Designing a minibinder against a DUF6950 domain

The site on this DUF6950 domain-containing protein from Alphaproteobacteria poses an awkward chemical problem. Its nonpolar surface comes largely from alanine and glycine, which offer little to grip, and the charges around them are of both signs. An 88-residue helical minibinder has to fit closely while giving each charge a suitable neighbour. All structures and binding effects here are computed, not measured.

Target sequence: MRACIEKHRTQPFAWGRSDCAMFADCVKAMTGTDPLKGLRGYKTKGGALKKLKRAGYASVAALVEDKFEEIPVAMAGRGDLAYPADVADPLMSPAVIDGANAFSKGPDGFIVVPRSAMARAFRV

Starting binder: MSFEERLASIDSSESLEERARRLYRLLIEAARSGAPVEVLRRILRRLNRAVGALIKRYGDDNVEEYGEYYAEASRIYARYLAAEAANQ

The binder uses its third and fourth helices to meet the target's helical residues from K53 to D66, loop residues E70 and A85, and a strand carrying A119 and R120. Each step edits the running best, initially this starting design, and is compared with it.

Step 1. Put simply, L44I/K56S is predicted to make the binder stick much less tightly. On helix 3, L44 packs against target E65, and K56 against target A55 and G56. The variant has no reliable pose, and either the altered branching or the shorter side chain could be responsible.

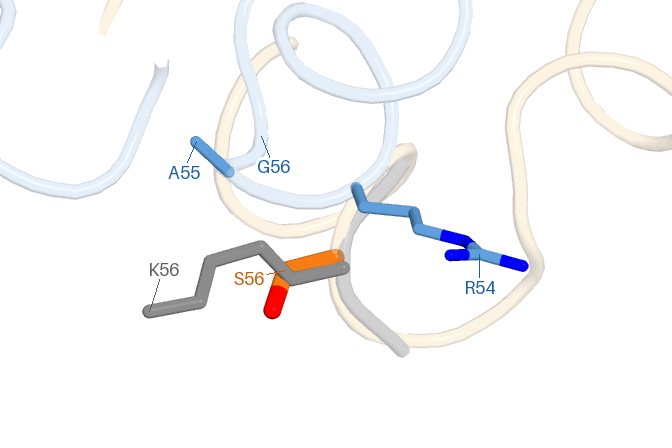
K56S laid onto the earlier pose near target R54, A55 and G56, with the old side chain gray, the new one orange and target residues blue. Here and below, any dashes link polar atoms that lie close in one sampled model; the text counts only contacts that most of the models share.

Step 2. Within the binder, M1Q/K56R/Y70W sharply decreases predicted affinity. M1 has no steady target contact, but Y70 on helix 4 lies against target A62 and E65 and hydrogen-bonds to the latter. Tryptophan lacks that hydroxyl, and arginine enlarges the tip of K56. No pose settles, and the edits cannot be separated.

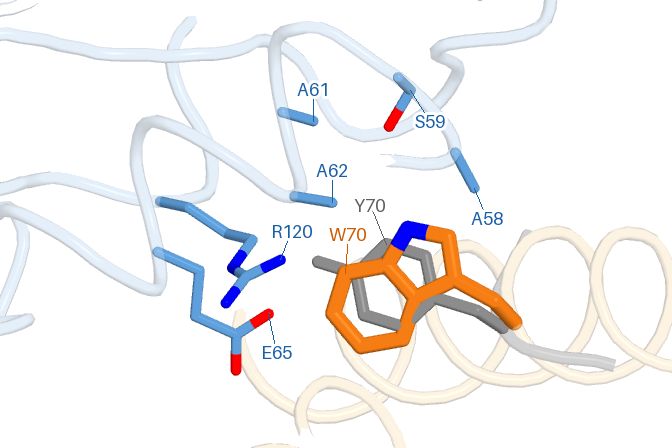
Y70W laid onto the earlier pose, with target A62, E65 and R120.

Step 3. Here's what K56L/A78W does in the model: it lowers affinity greatly, leaving the pose uncertain. A78 on helix 4 nestles against target A85 and R120, where an indole may not fit, though replacing K56 could also explain the loss.

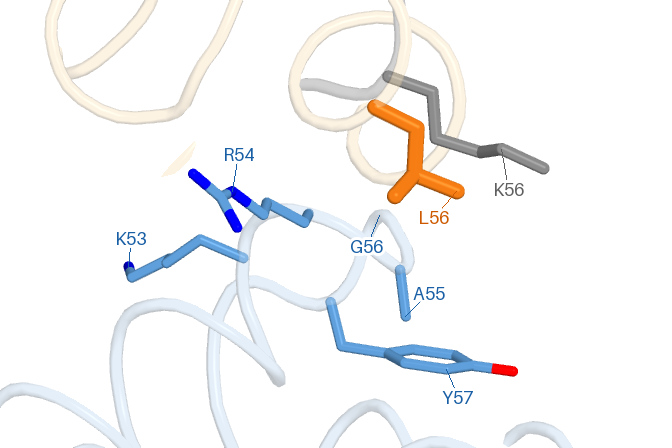
K56L laid onto the earlier pose, with target K53 through Y57.

Step 4. N48F/A78N is expected to make the binder hold far less tightly, and no convincing complex forms. N48 on helix 3 hydrogen-bonds to the backbone of target A62, which phenylalanine's ring cannot do. Asparagine meanwhile puts a larger, polar group in A78's place. Either could hurt.

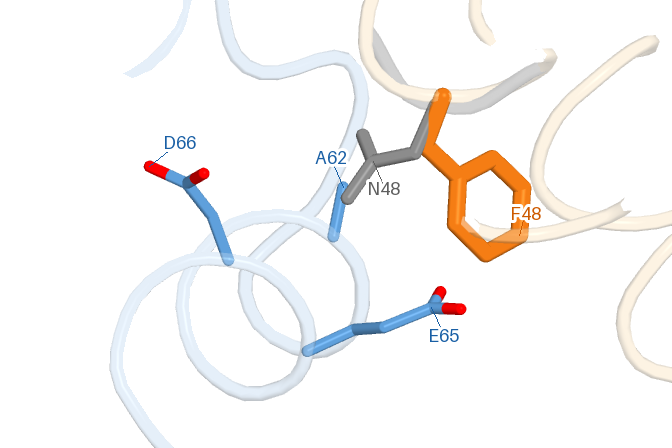
N48F laid onto the earlier pose, with target A62, E65 and D66.

Step 5. The R75M edit decreases predicted affinity steeply. R75 on helix 4 only grazes target A85 through A88, so its contacts hardly explain why the pose becomes unreliable. Perhaps its positive charge complements target D86.

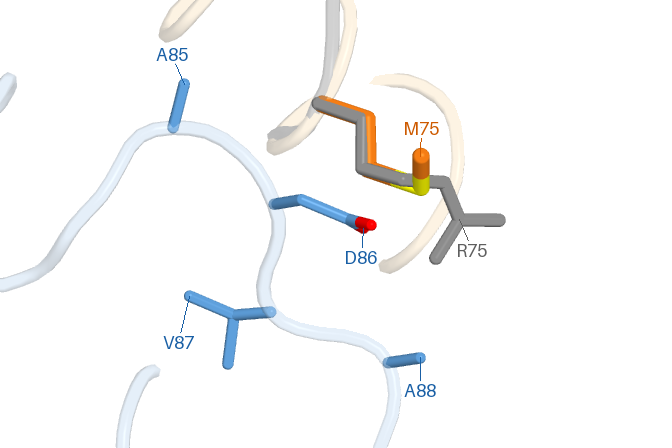
R75M laid onto the earlier pose, with target A85, D86, V87 and A88.

Step 6. Here is the prediction for D60E/L81Y: affinity falls a long way. On helix 4, D60 forms a salt bridge with target K53, while L81 brushes target E70, A119 and R120. Both replacements are larger and might disturb the fit, but without a trustworthy pose neither can be singled out.

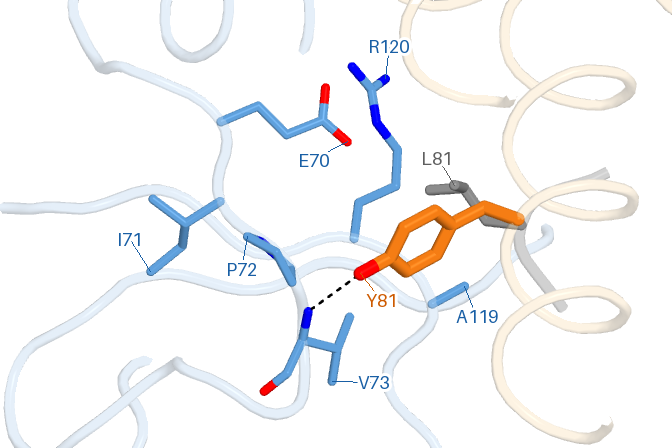
L81Y, with target E70, A119 and R120.

Step 7. Put simply, K56L alone is predicted to loosen binding greatly, with no dependable pose. This edit would thus suffice to explain step 3. Leucine is more hydrophobic, yet lysine's long, flexible chain may lie better over target A55 and G56, or its charge may matter.

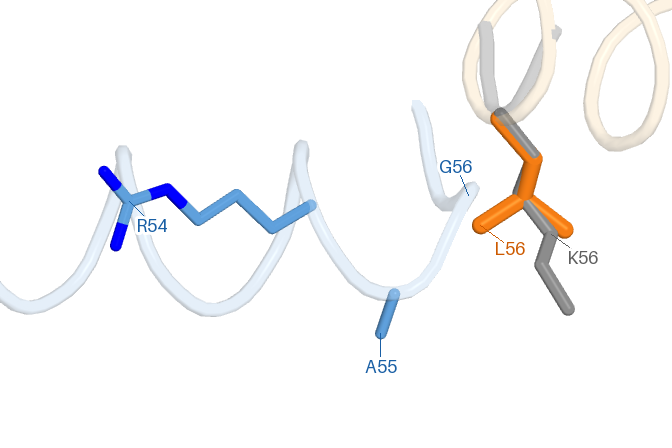
K56L laid onto the earlier pose, with target R54, A55 and G56.

Step 8. Within the binder, A78K causes a large drop in computed affinity and leaves the pose unresolved. A methyl against target A85 and R120 becomes a long cation beside an arginine. With tryptophan and asparagine also appearing in weaker variants, I suspect limited room, compounded here by repulsion.

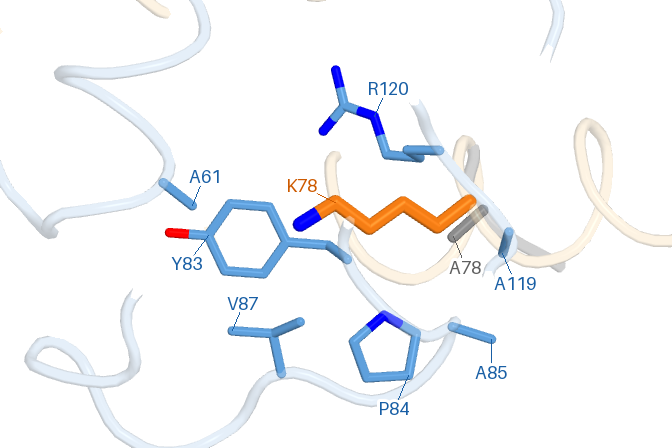
A78K laid onto the earlier pose, with target A85, A119 and R120.

Step 9. Here's what G67Q/S74E does: it raises predicted affinity. On helix 4, S74's hydrogen bond to target R120 becomes a salt bridge from E74, a natural partner for arginine. Q67, like the glycine, only skims target A58, and now skims K53 too. Binder D60 and Y70 stop packing against target K53 and E65, respectively. The salt bridge is a plausible cause, although glutamine also suits a helix better than glycine. Both edits enter the running best.

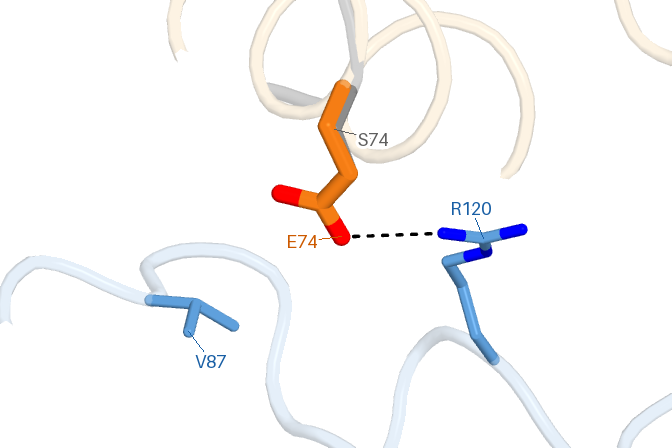
S74E, with target V87 and R120.

Step 10. D60G/A73S/Y77S is modelled as sticking much less tightly, with no clear placement. Glycine cannot keep D60's salt bridge to target K53. Serine lacks the ring that Y77 lays against target E70 and R120, and probably the reach for its hydrogen bond to E70. A73 has no steady contact. The blame cannot be divided.

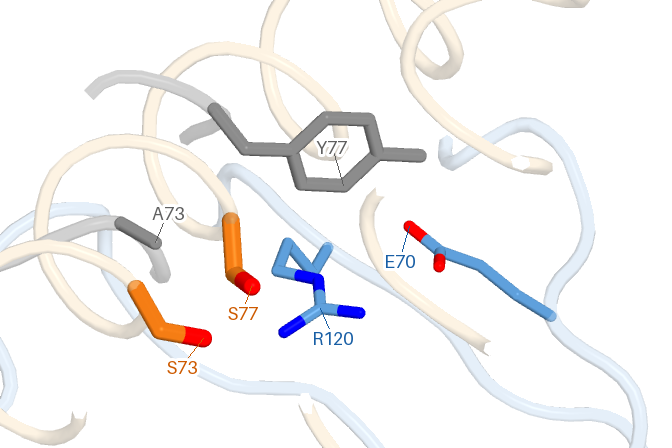
Y77S and A73S laid onto the earlier pose, with target E70 and R120.

Step 11. The R41H edit strongly decreases predicted affinity. R41 on helix 3 packs against target E70; histidine does too, and adds a hydrogen bond, so the contacts do not explain the loss. A mostly neutral ring may complement the carboxylate less well than arginine, which forms a salt bridge there in the starting design.

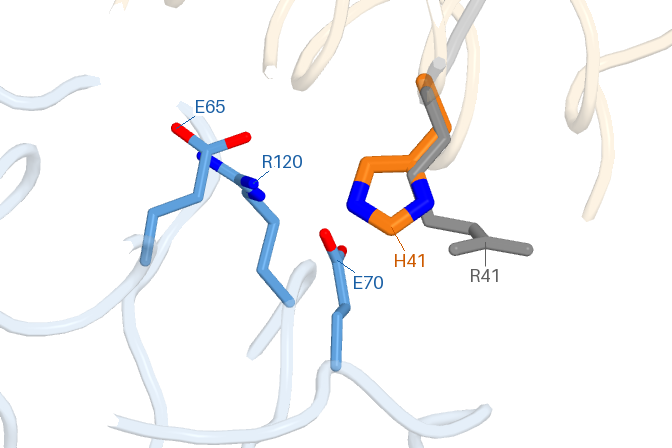
R41H, with target E65, E70 and R120.

Step 12. Here's what D61E does to computed affinity: it raises it. Neither side chain steadily touches the target, but nearby, binder Q67 gains a hydrogen bond to target K53, and binder D60 trades its salt bridge with K53 for packing. The effect seems indirect, perhaps through glutamate's greater helix propensity. The edit is carried forward.

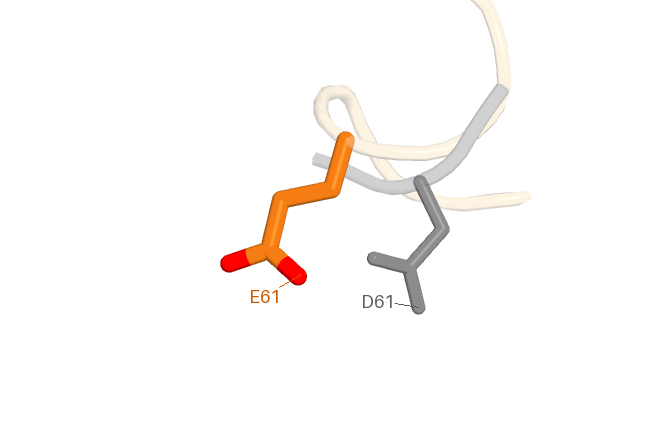
D61E, with no target residue close enough to be drawn.

Step 13. Put simply, K56A/L81A is predicted to weaken the binder's hold severely, and no firm pose emerges. Alanine shortens both the side chain covering target A55 and G56 and the one near target A119. The loss fits the other K56 replacements, though L81A may contribute.

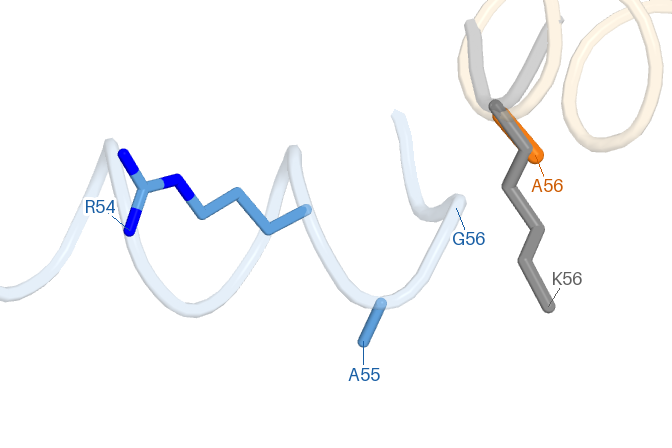
K56A laid onto the earlier pose, with target R54, A55 and G56.

Step 14. Within the binder, R45S greatly decreases expected affinity and leaves the pose in doubt. R45 on helix 3 rests against target E65. Serine presumably loses both the reach and the positive charge that suit this acidic neighbour.

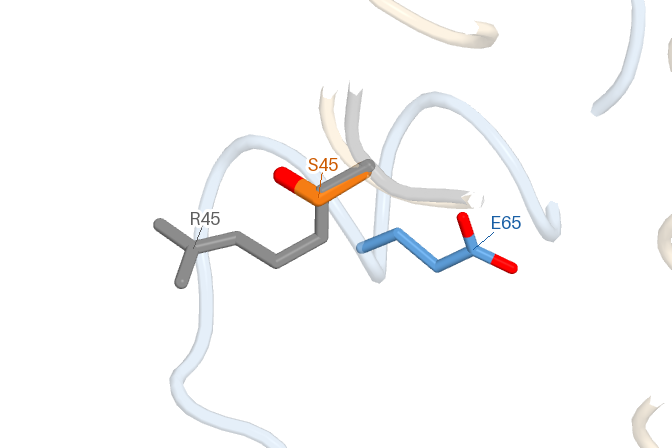
R45S, with target E65.

Step 15. Here is the modelled effect of Y70L: it lowers affinity. Tyrosine packs against target A62 and hydrogen-bonds to E65, whereas leucine makes only glancing contact with target A58 and A62. Binder R45 also leaves target E65, and binder E74 loses its salt bridge to target R120 and sits near the like-charged E65. The tyrosine appears to keep its neighbours in register.

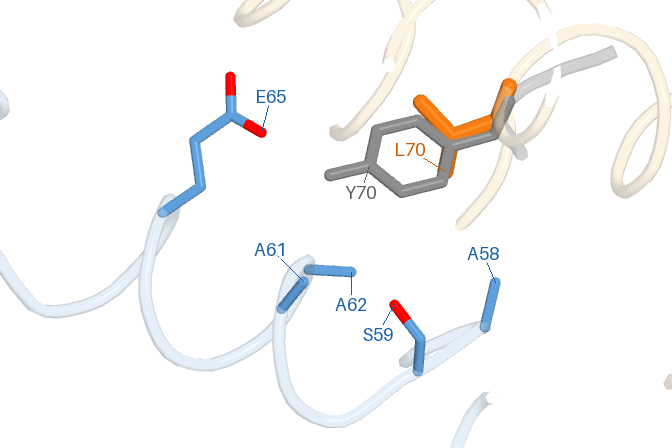
Y70L, with target A58, A62 and E65.

Step 16. Y70H/Y77F is predicted to make the binder stick far less tightly, without a credible pose. Both positions stay aromatic but lose the hydroxyls that can hydrogen-bond to target E65 and E70. Rings alone seem insufficient, although either edit might account for the loss.

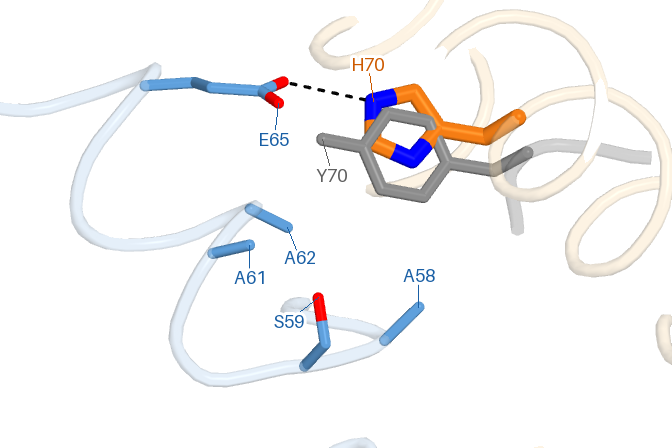
Y70H, with target A58, A62 and E65.

Step 17. Within the binder, D11T/E14L/A82L increases predicted affinity. Loop positions 11 and 14 have no steady target contact before or after. On helix 4, A82 has none either, but leucine reaches target A85 and A119, a nonpolar patch that suits it. Binder R45 also regains a hydrogen bond to the backbone of target E65. L82 is the likeliest contributor, though it is not tested alone. All three edits join the running best.

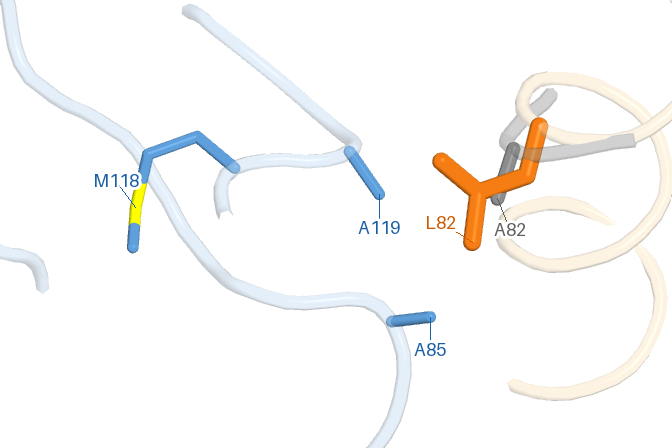
A82L, with target A85, M118 and A119.

Step 18. Here's what R41E/I55K/E74K does: it lowers predicted affinity drastically, with no assured pose. The charge reversals would turn salt bridges with target E70 and R120 into repulsions. I55 on helix 3, packed against target K53, G56 and A58, becomes a cation beside that lysine. Any of these could be damaging.

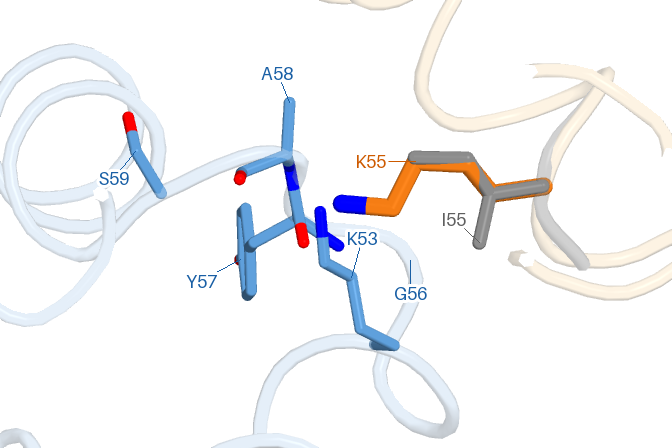
I55K laid onto the earlier pose, with target K53, G56 and A58.

The best design overall comes from step 17 and carries D11T/E14L/D61E/G67Q/S74E/A82L. It is predicted to bind far better than the start, with a confidently modelled interface.

Final binder: MSFEERLASITSSLSLEERARRLYRLLIEAARSGAPVEVLRRILRRLNRAVGALIKRYGDENVEEYQEYYAEAERIYARYLLAEAANQ

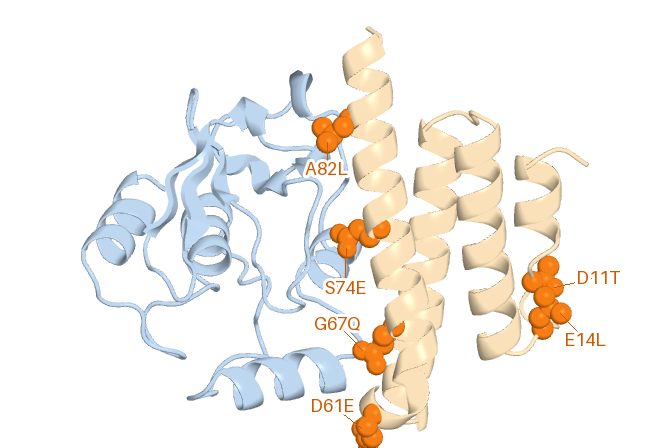
The final complex, with the target pale blue, the binder pale orange and side chains that differ from the start as orange spheres.

For this target, the predictions favor complementary charges around closely fitted packing. On the binder, that means arginines at 41 and 45 for target E70 and E65, tyrosines at 70 and 77 to hydrogen-bond to E65 and E70, and glutamate at 74 for target R120. Binder N48 and Q67 supply polar groups for the target's A62 backbone and K53, with D60 also against K53. Packing comes from binder L44 on target E65, I55 and K56 around target G56, a small A78 against target A85 and R120, and L82 over target A85 and A119. The predictions also favor R75 and E61, despite little or no direct contact.

The evidence is firmest for positions edited alone: 41, 45, 56, 61, 70, 75 and 78. The predictions argue against replacing K56, removing those arginines, giving up the tyrosine hydroxyls, crowding position 78, or setting like charges against each other.